# Fitting a nanobody to a flavodoxin

The target is a flavodoxin from Bacillota, one of a family of small electron-transfer proteins. The site spans several helices, a strand and the C-terminal tail, and the binder is a nanobody of 118 residues.

Target sequence: MKSIIIYTTRYGCTAEVARRIQKELGDECTIIDIKKESVPLLDTFDTVILGGSIYIGKVQKEMTLFCTTNLEQLLTKKIGLYISAGAQTQEECYKELLGAFPSELHAHATTKNVLGYAFSFDKMRFFDKLIMKKIKGNAVNTATYFEERIAQFAKGITAGTTYNETSQAF

Starting nanobody: QVQLQESGGGLVQPGGSLRLSCAASGSLSNFFAMGWYRQVPGKERELVATILSNGAINFADSARGRFTISRGNAKNTVYLQMNNLKPEDTAVYYCWSEKLGLVFQRTWGQGTQVTVSS

A model of the two together, with the target as the first chain:
């Protein structure tokens, strides 16, 4: 399996999730920050993992543009989808995941989940921003990594749909 | 565990219509996506249609314009309306659902046969 992780990140959470997925998948996994590097030709990869960070309820535009521009080719690949969420509740984080990627990719994906959480300092009220700076000293670096979800996500990529116990009944 | 039961399959002439139903039992009220795959014997399963929890709908090219997917009022049921059926639509149709949590889970039904022949 030759895989690539393509991500956008605002606070570093999505990038760290990518590194943890790579660790689970092994050395044949390439990582690309789409905002810093050109994405190599996808022809040689059978698996593409797309990771988005959420800012003000939306995935960053670079991820959206990549997905829409390359949609036809992406639909020929095994796809994993993840985000670093920004919302306060799990239900809203799942809505952020839904909105982060085209519905065609969601229909096609082998696995998907919310794998991290990054605190959205820019949406806080002024007073709340002051409190967070005093507590953290660096208000933009709060991140949570859902380690068991990351491990299960990576297993879902390597096993594909055949890892789903109910699908074996065919 | 979620269980899915398909119904509404059968034999129909070319140009005819069928309505497939998929009823979920168990805790499917918070699904992420549901939809339909089909499989011709000896071939790989192929996507037909998907409906996401936010209402977004996707169709395979072979189904677009002829098939409609919808959710029931109770949200535990998904329907596939198939119109202008062709012999190449002959397959076993499987309902599936997705749920998020600690693990991403995809569940399949047992399938319902659709046969289109004159």
């Amino acid at each position: 399996m030759k895989s690539i992780i393509i991500y956008t990140t605002r606070y570093g959470c999505t990038a760290e999730v990518a590194r943890r997925i790579q660790k689970e998948l092994g050395d044949e996994c390439t990582i690309i920050d789409i905002k810093k590097e050109s994405v190599p030709l996808l022809d040689t990869f059978d698996t593409v993992i797309l990771g988005g960070s959420i800012y003000i309820g939306k995935v960053q535009k670079e991820m959206t543009l990549f997905c829409t521009t390359n949609l036809e080719q992406l639909l020929t690949k095994k796809i994993g989808l993840y985000i670093s969420a920004g919302a306060q509740t799990q239900e809203e984080c799942y809505k952020e995941l839904l909105g982060a990627f085209p519905s065609e990719l969601h229909a096609h994906a082998t696995t998907k989940n919310v794998l991290g959480y990054a605190f959205s300092f820019d949406k806080m009220r002024f007073f709340d921003k002051l409190i967070m700076k005093k507590i953290k000293g660096n208000a933009v670096n709060t991140a949570t990594y859902f380690e068991e979800r990351i491990a299960q996500f990576a297993k879902g990529i390597t096993a594909g749909t055949t890892y789903n116990e109910t699908s074996q009944a065919f | 565990q979620v269980q899915l039961q398909e119904s509404g399959g059968g034999l129909v002439q070319p140009g005819g219509s069928l309505r497939l139903s998929c009823a979920a039992s168990g805790s499917l009220s918070n699904f992420f996506a549901m939809g339909w795959y089909r499989q011709v014997p000896g071939k790989e399963r192929e996507l037909v249609a998907t409906i996401l929890s936010n209402g977004a709908i996707n169709f395979a090219d072979s189904a677009r314009g002829r098939f409609t997917i919808s959710r029931g009022n109770a949200k535990n049921t998904v329907y596939l309306q198939m119109n202008n059926l062709k012999p190449e639509d002959t397959a076993v149709y499987y309902c599936w659902s997705e749920k998020l949590g600690l693990v991403f889970q995809r569940t399949w039904g047992q399938g319902t046969q659709v046969t289109v022949s004159s």

Every structure and outcome here is computed rather than measured. Numbering is sequential along each chain and follows no antibody scheme. Each design alters the parent, the best design so far, and its changes carry forward only if it becomes the new parent.

## CDR3 along the strand and nearby helices

Problem 1. In the binder's CDR3, L100 rests against target Y94 and K112, and the G101 backbone hydrogen-bonds to target N113. What do L100E and G101A do together?

Solution. Predicted binding is about the same, so the parent stays. E100 still touches Y94 but not K112, and A101 keeps the N113 bond. Binder E98 and F104 gain contact with K112 and Y94 respectively, which may compensate.

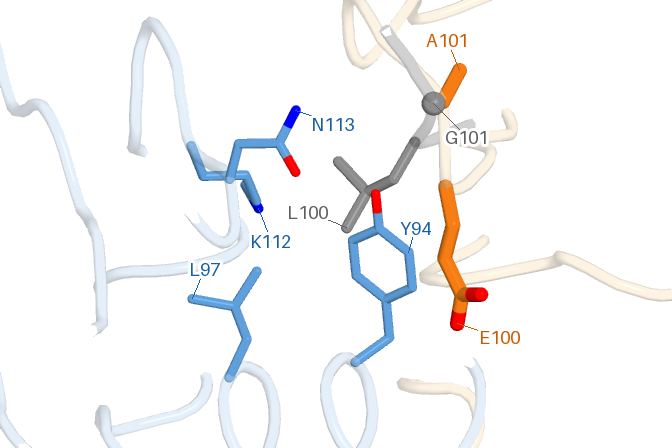
L100E and G101A beside target Y94, K112 and N113, with old side chains gray, new ones orange and target residues blue. Dashes in these pictures mark polar contacts in a single prediction; the text counts only contacts that most of the models share.

Problem 2. Binder G101 bonds to target N113 through its backbone. How does G101T fare?

Solution. The calculation has no real preference, and the parent is kept. The T101 backbone bonds to target Y94 instead, perhaps an even trade.

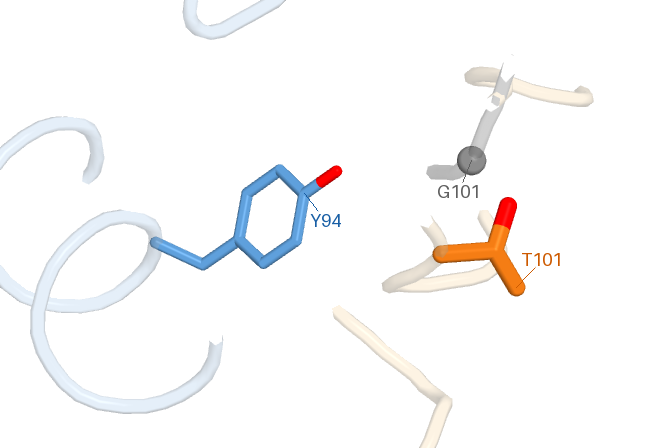
G101T beside target Y94.

Problem 3. Binder L102 lies against target E148 and R149, which carry opposite charges. What follows from L102D?

Solution. This design is a better predicted binder and becomes the parent. D102 forms a salt bridge with R149, which probably suits this charged patch better than a hydrocarbon side chain does.

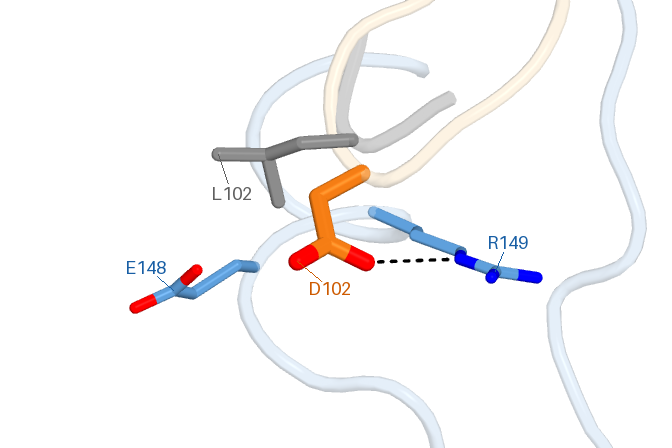
L102D beside target E148 and R149.

Problem 4. Binder R106 hydrogen-bonds to the backbone of target A109. What happens with R106G?

Solution. It is strongly disfavored by the calculation and is dropped. No reliable complex emerges, so there are no contacts to read. Losing arginine's reach and hydrogen-bond donors may matter, as may the flexibility that glycine adds.

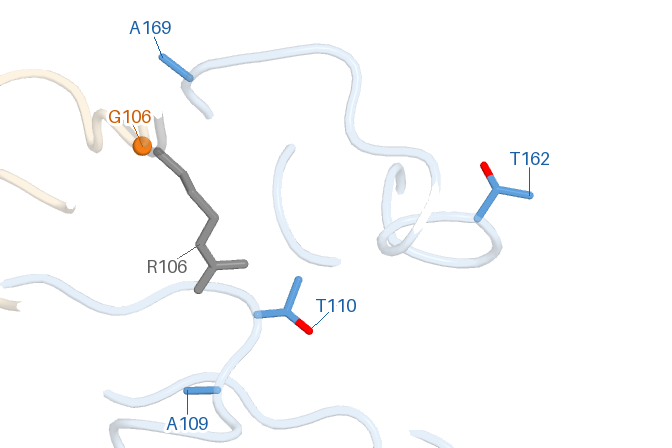
R106G with target A109, T110, T162 and A169.

## CDR2 and the far end of CDR3

Problem 5. In CDR2, binder L52 contacts target L98, S103 and H106, while in CDR3, T107 meets target T166. How do L52I and T107I compare with the parent?

Solution. The pair gives a poorer predicted binder and is discarded. I52 retains only L98, I107 merely grazes T166, and binder G101 loses a backbone bond to target Y94. Looser packing is a plausible cause, though neither change is tested alone.

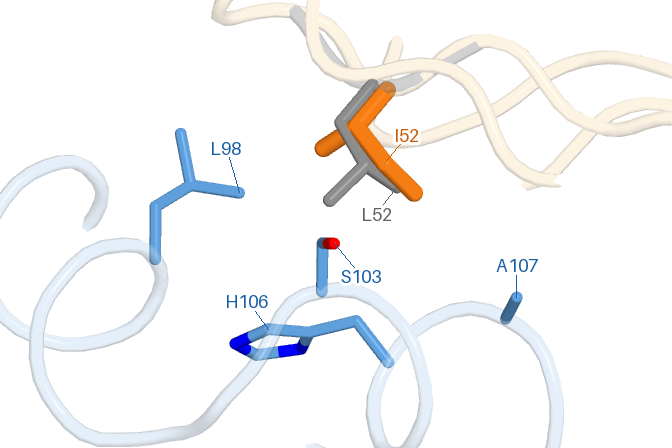
L52I with target L98, S103, H106 and A107.

Problem 6. Binder V103 leans on target Q152, and binder Q105 brushes target N164. What is the effect of V103T with Q105E?

Solution. The prediction is essentially level, and the parent stands. T103 keeps the Q152 contact, probably because threonine is shaped like valine. E105 finds no lasting partner, but had little contact to lose.

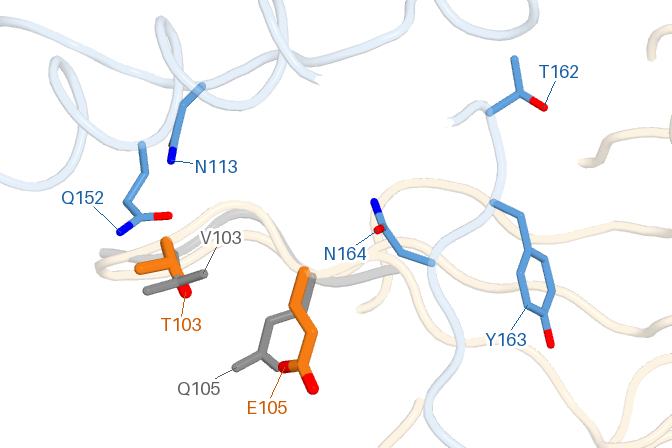
V103T and Q105E near target N113, Q152 and N164.

Problem 7. Binder N54 touches target L98, and binder F104 covers target T111 and K112. What do N54L and F104I bring?

Solution. The result is a much poorer predicted binder and is set aside. The nanobody cannot be placed with confidence, so contacts cannot tell us which change is responsible.

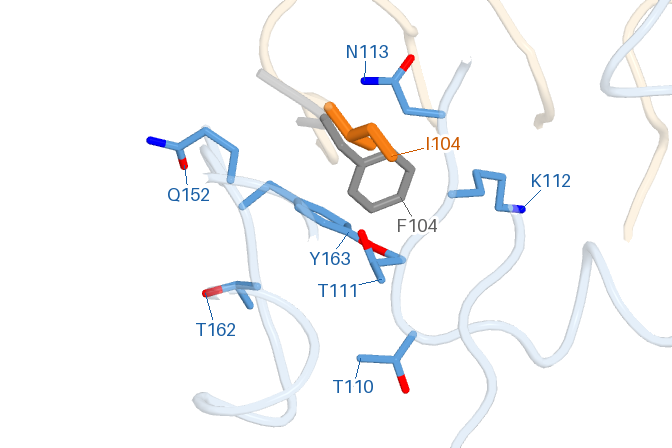
F104I near target T111, K112, N113 and Q152.

Problem 8. Binder V103 sits against target Q152, next to binder F104 on target T111 and K112. What about V103N with F104V?

Solution. The calculation favors this design, making it the parent. N103 only skims Q152, but the backbones of binder V104 and D102 now hydrogen-bond to that residue. These bonds may outweigh the loss of the one between binder R106 and target A109. The credit belongs to the pair of changes.

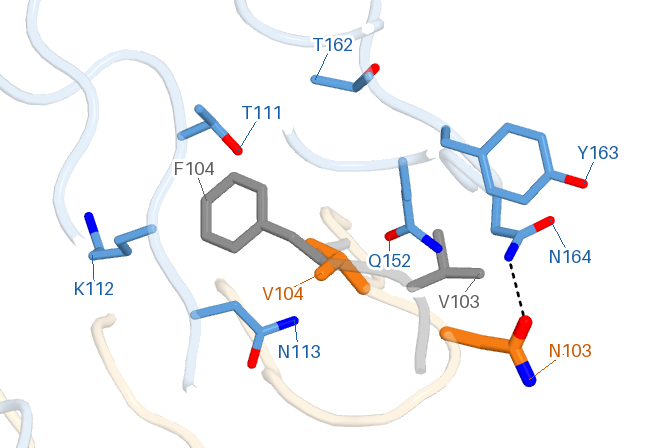
V103N and F104V near target T111, K112 and Q152.

Problem 9. Binder L28 in CDR1 has no persistent target contact, while binder L52 meets target L98, S103 and H106. How does a design with L28I and L52F do?

Solution. It roughly ties with the parent in the calculation and is not adopted. I28 stays out of contact. F52 also reaches target A107, but binder N58 loses its hydrogen bond and packing with S103, so gain and loss may cancel.

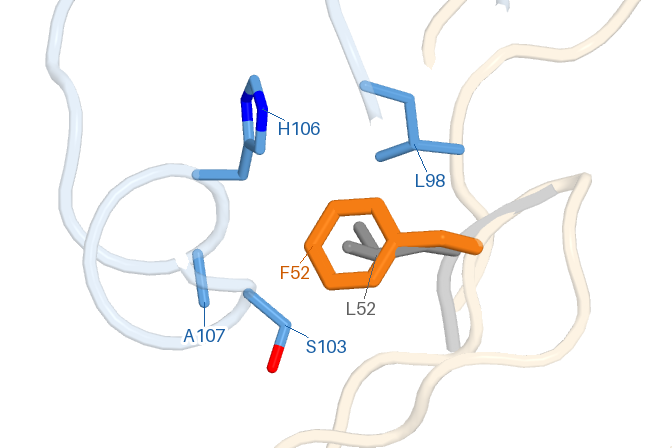
L52F with target L98, S103, H106 and A107.

## Around target Y94 and K112

Problem 10. Binder L100 lies against target Y94 and K112, and binder Q105 now lightly touches target T166. What comes of L100F with Q105V?

Solution. This is a far poorer predicted binder, so the parent remains. The nanobody shifts, F100 meets target Y94 and L97, and V105 has no stable partner. Binder G101 loses its bond to target N113, and binder D102 its links to target R149 and Q152. Those polar losses probably explain the drop.

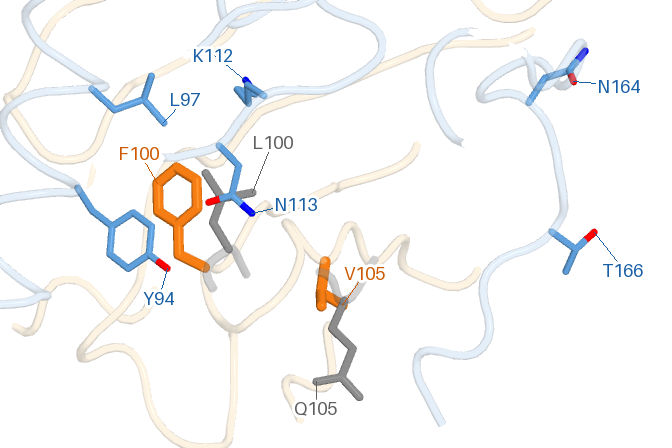
L100F and Q105V near target Y94, L97, K112 and T166.

Problem 11. In this parent, the backbone of binder G101 bonds to target Y94 and N113. What does G101T do here?

Solution. It is disfavored by the calculation and left behind. T101 keeps those bonds, but neighboring D102 loses its backbone bond to target Q152 while gaining contact with target R149. A branched side chain may restrict the shape this version of the loop needs.

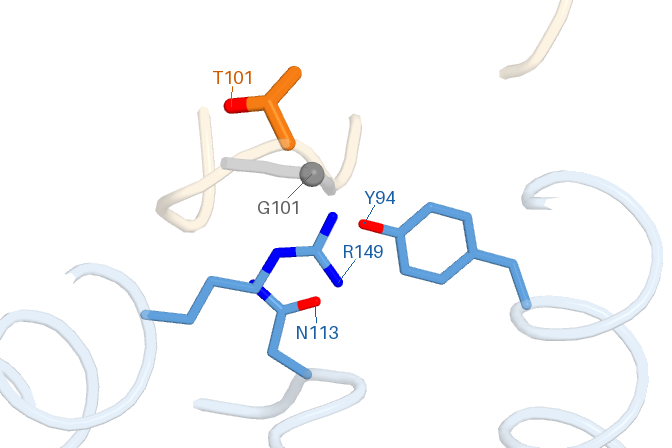
G101T with target Y94, N113 and R149.

Problem 12. Binder L100 contacts target Y94 and K112, and binder G101 bonds to target Y94 and N113. What if L100F and G101T come together?

Solution. Predicted binding is far poorer, and neither change is kept. No dependable arrangement is found. Added bulk at adjacent positions may crowd the loop, but there are no contacts to confirm it.

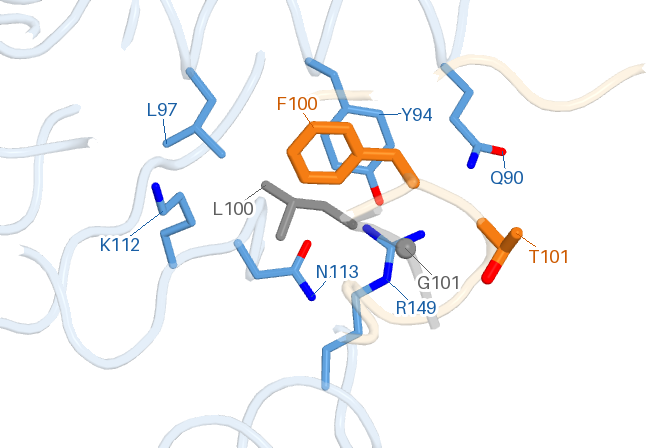
L100F and G101T near target Y94, K112 and N113.

Problem 13. Binder E98 forms a salt bridge with target K112. How is E98Y received?

Solution. The calculation heavily disfavors it, and E98 stays. The modelled complex is too uncertain to interpret. Tyrosine is larger and uncharged, so losing the charge pair is a likely reason.

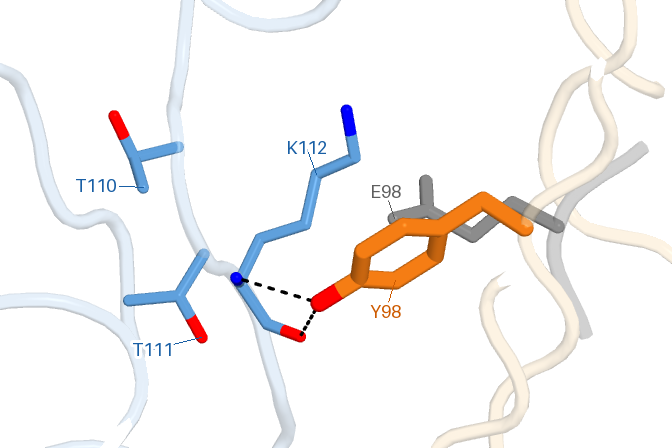
E98Y with target T110, T111 and K112.

Problem 14. With binder L100 against target Y94 and K112, what does L100F do alone?

Solution. It makes a much poorer predicted binder and is rejected. F100 touches Y94 but not K112, and binder D102 loses its backbone bond to target Q152. In this arrangement, the ring apparently cannot replace leucine without disturbing the loop.

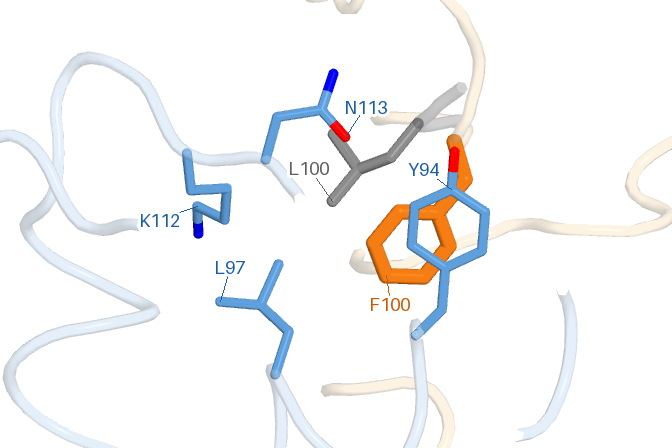
L100F with target Y94, L97, K112 and N113.

Problem 15. Binder S29 has no regular target contact, and binder N58 hydrogen-bonds to target S103 and touches target A107. Binder L100 meets target Y94 and K112, and binder Q105 grazes target T166. What results from combining S29F, N58V, L100F and Q105V?

Solution. The combination is a better predicted binder and becomes the parent. The nanobody repositions: V58 meets target K95, F100 nestles among target Q90, Y94 and V114, and V105 skims the tail, while F29 has no steady partner. Binder F32 moves onto target Q90 and E91, and the binder's L4 backbone bonds to target Q168.

Only S29F and N58V separate this from design 10, so one or both reverse that outcome. Possibly, giving up the N58 hydrogen bonds allows a placement where the F100 ring fits.

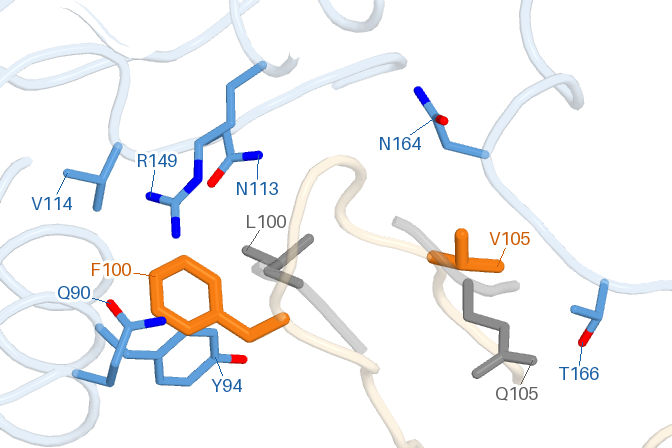
L100F and Q105V near target Q90, Y94, V114 and T166.

Problem 16. The backbone of binder G101 now bonds to target N113 and R149. How does G101T fare in this setting?

Solution. It is strongly disfavored by the calculation, so glycine stays. The nanobody shifts, and T101 bonds to target Q90 instead. Binder F32 leaves target Q90 and E91, and binder L4 loses target Q168. The parent's placement seems to need a small or flexible residue here.

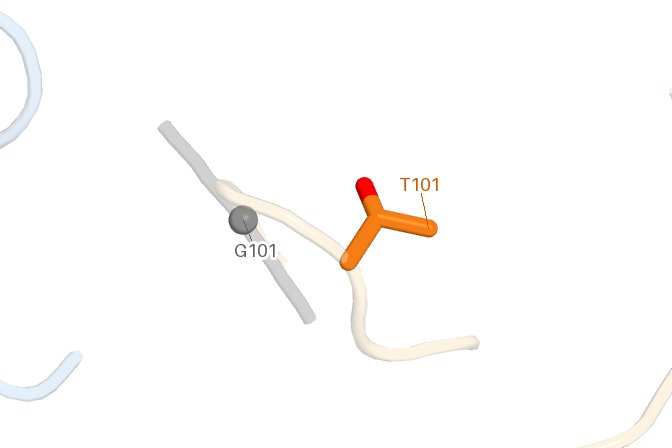
Close-up of G101T in the binder.

## The whole interface

Design 15 is the best overall and a far better predicted binder than the start, with a confidently modelled interface. It carries S29F, N58V, L100F, L102D, V103N, F104V and Q105V.

Final nanobody: QVQLQESGGGLVQPGGSLRLSCAASGSLFNFFAMGWYRQVPGKERELVATILSNGAIVFADSARGRFTISRGNAKNTVYLQMNNLKPEDTAVYYCWSEKFGDNVVRTWGQGTQVTVSS

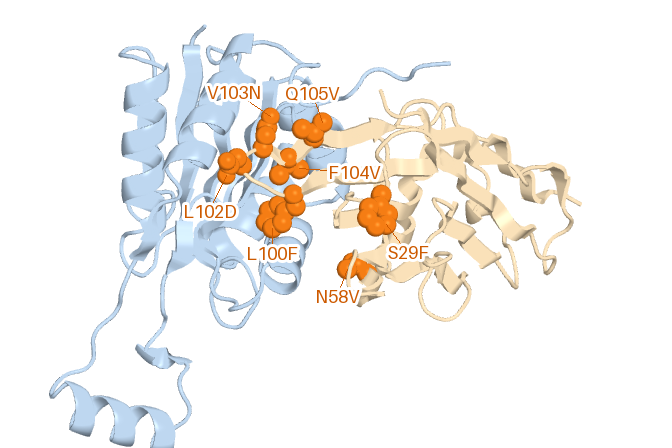
The final complex, with the target pale blue, the binder pale orange and side chains that differ from the start as orange spheres.

The predictions favor a CDR3 anchored by charged residues at both ends. Acidic E98 pairs with target K112, while the long, basic R106 bonds to the backbone of target H106, A107 and A109 and pairs with target E165. Between them, the favored loop has glycine at 101, aspartate at 102, and asparagine with valine at 103 and 104, lying along target K112, N113 and Q152. In the final model, D102 bonds through its backbone to N113 and sits near the like-charged target E148, so its earlier salt bridge is not a fixed feature.

Around target Y94 and K95, the final model uses hydrophobic binder residues: F32, A33, L52, V58 and F100. The framework adds contacts with the helix bearing target S103 and E104, and with the tail.

The predictions argue against E98Y, R106G, L52I with T107I, and N54L with F104I. Other choices depend on context. G101T is neutral at the start but costly in later parents, and phenylalanine at 100 is favored only alongside S29F, N58V and Q105V. Without those partners, the calculation prefers leucine there.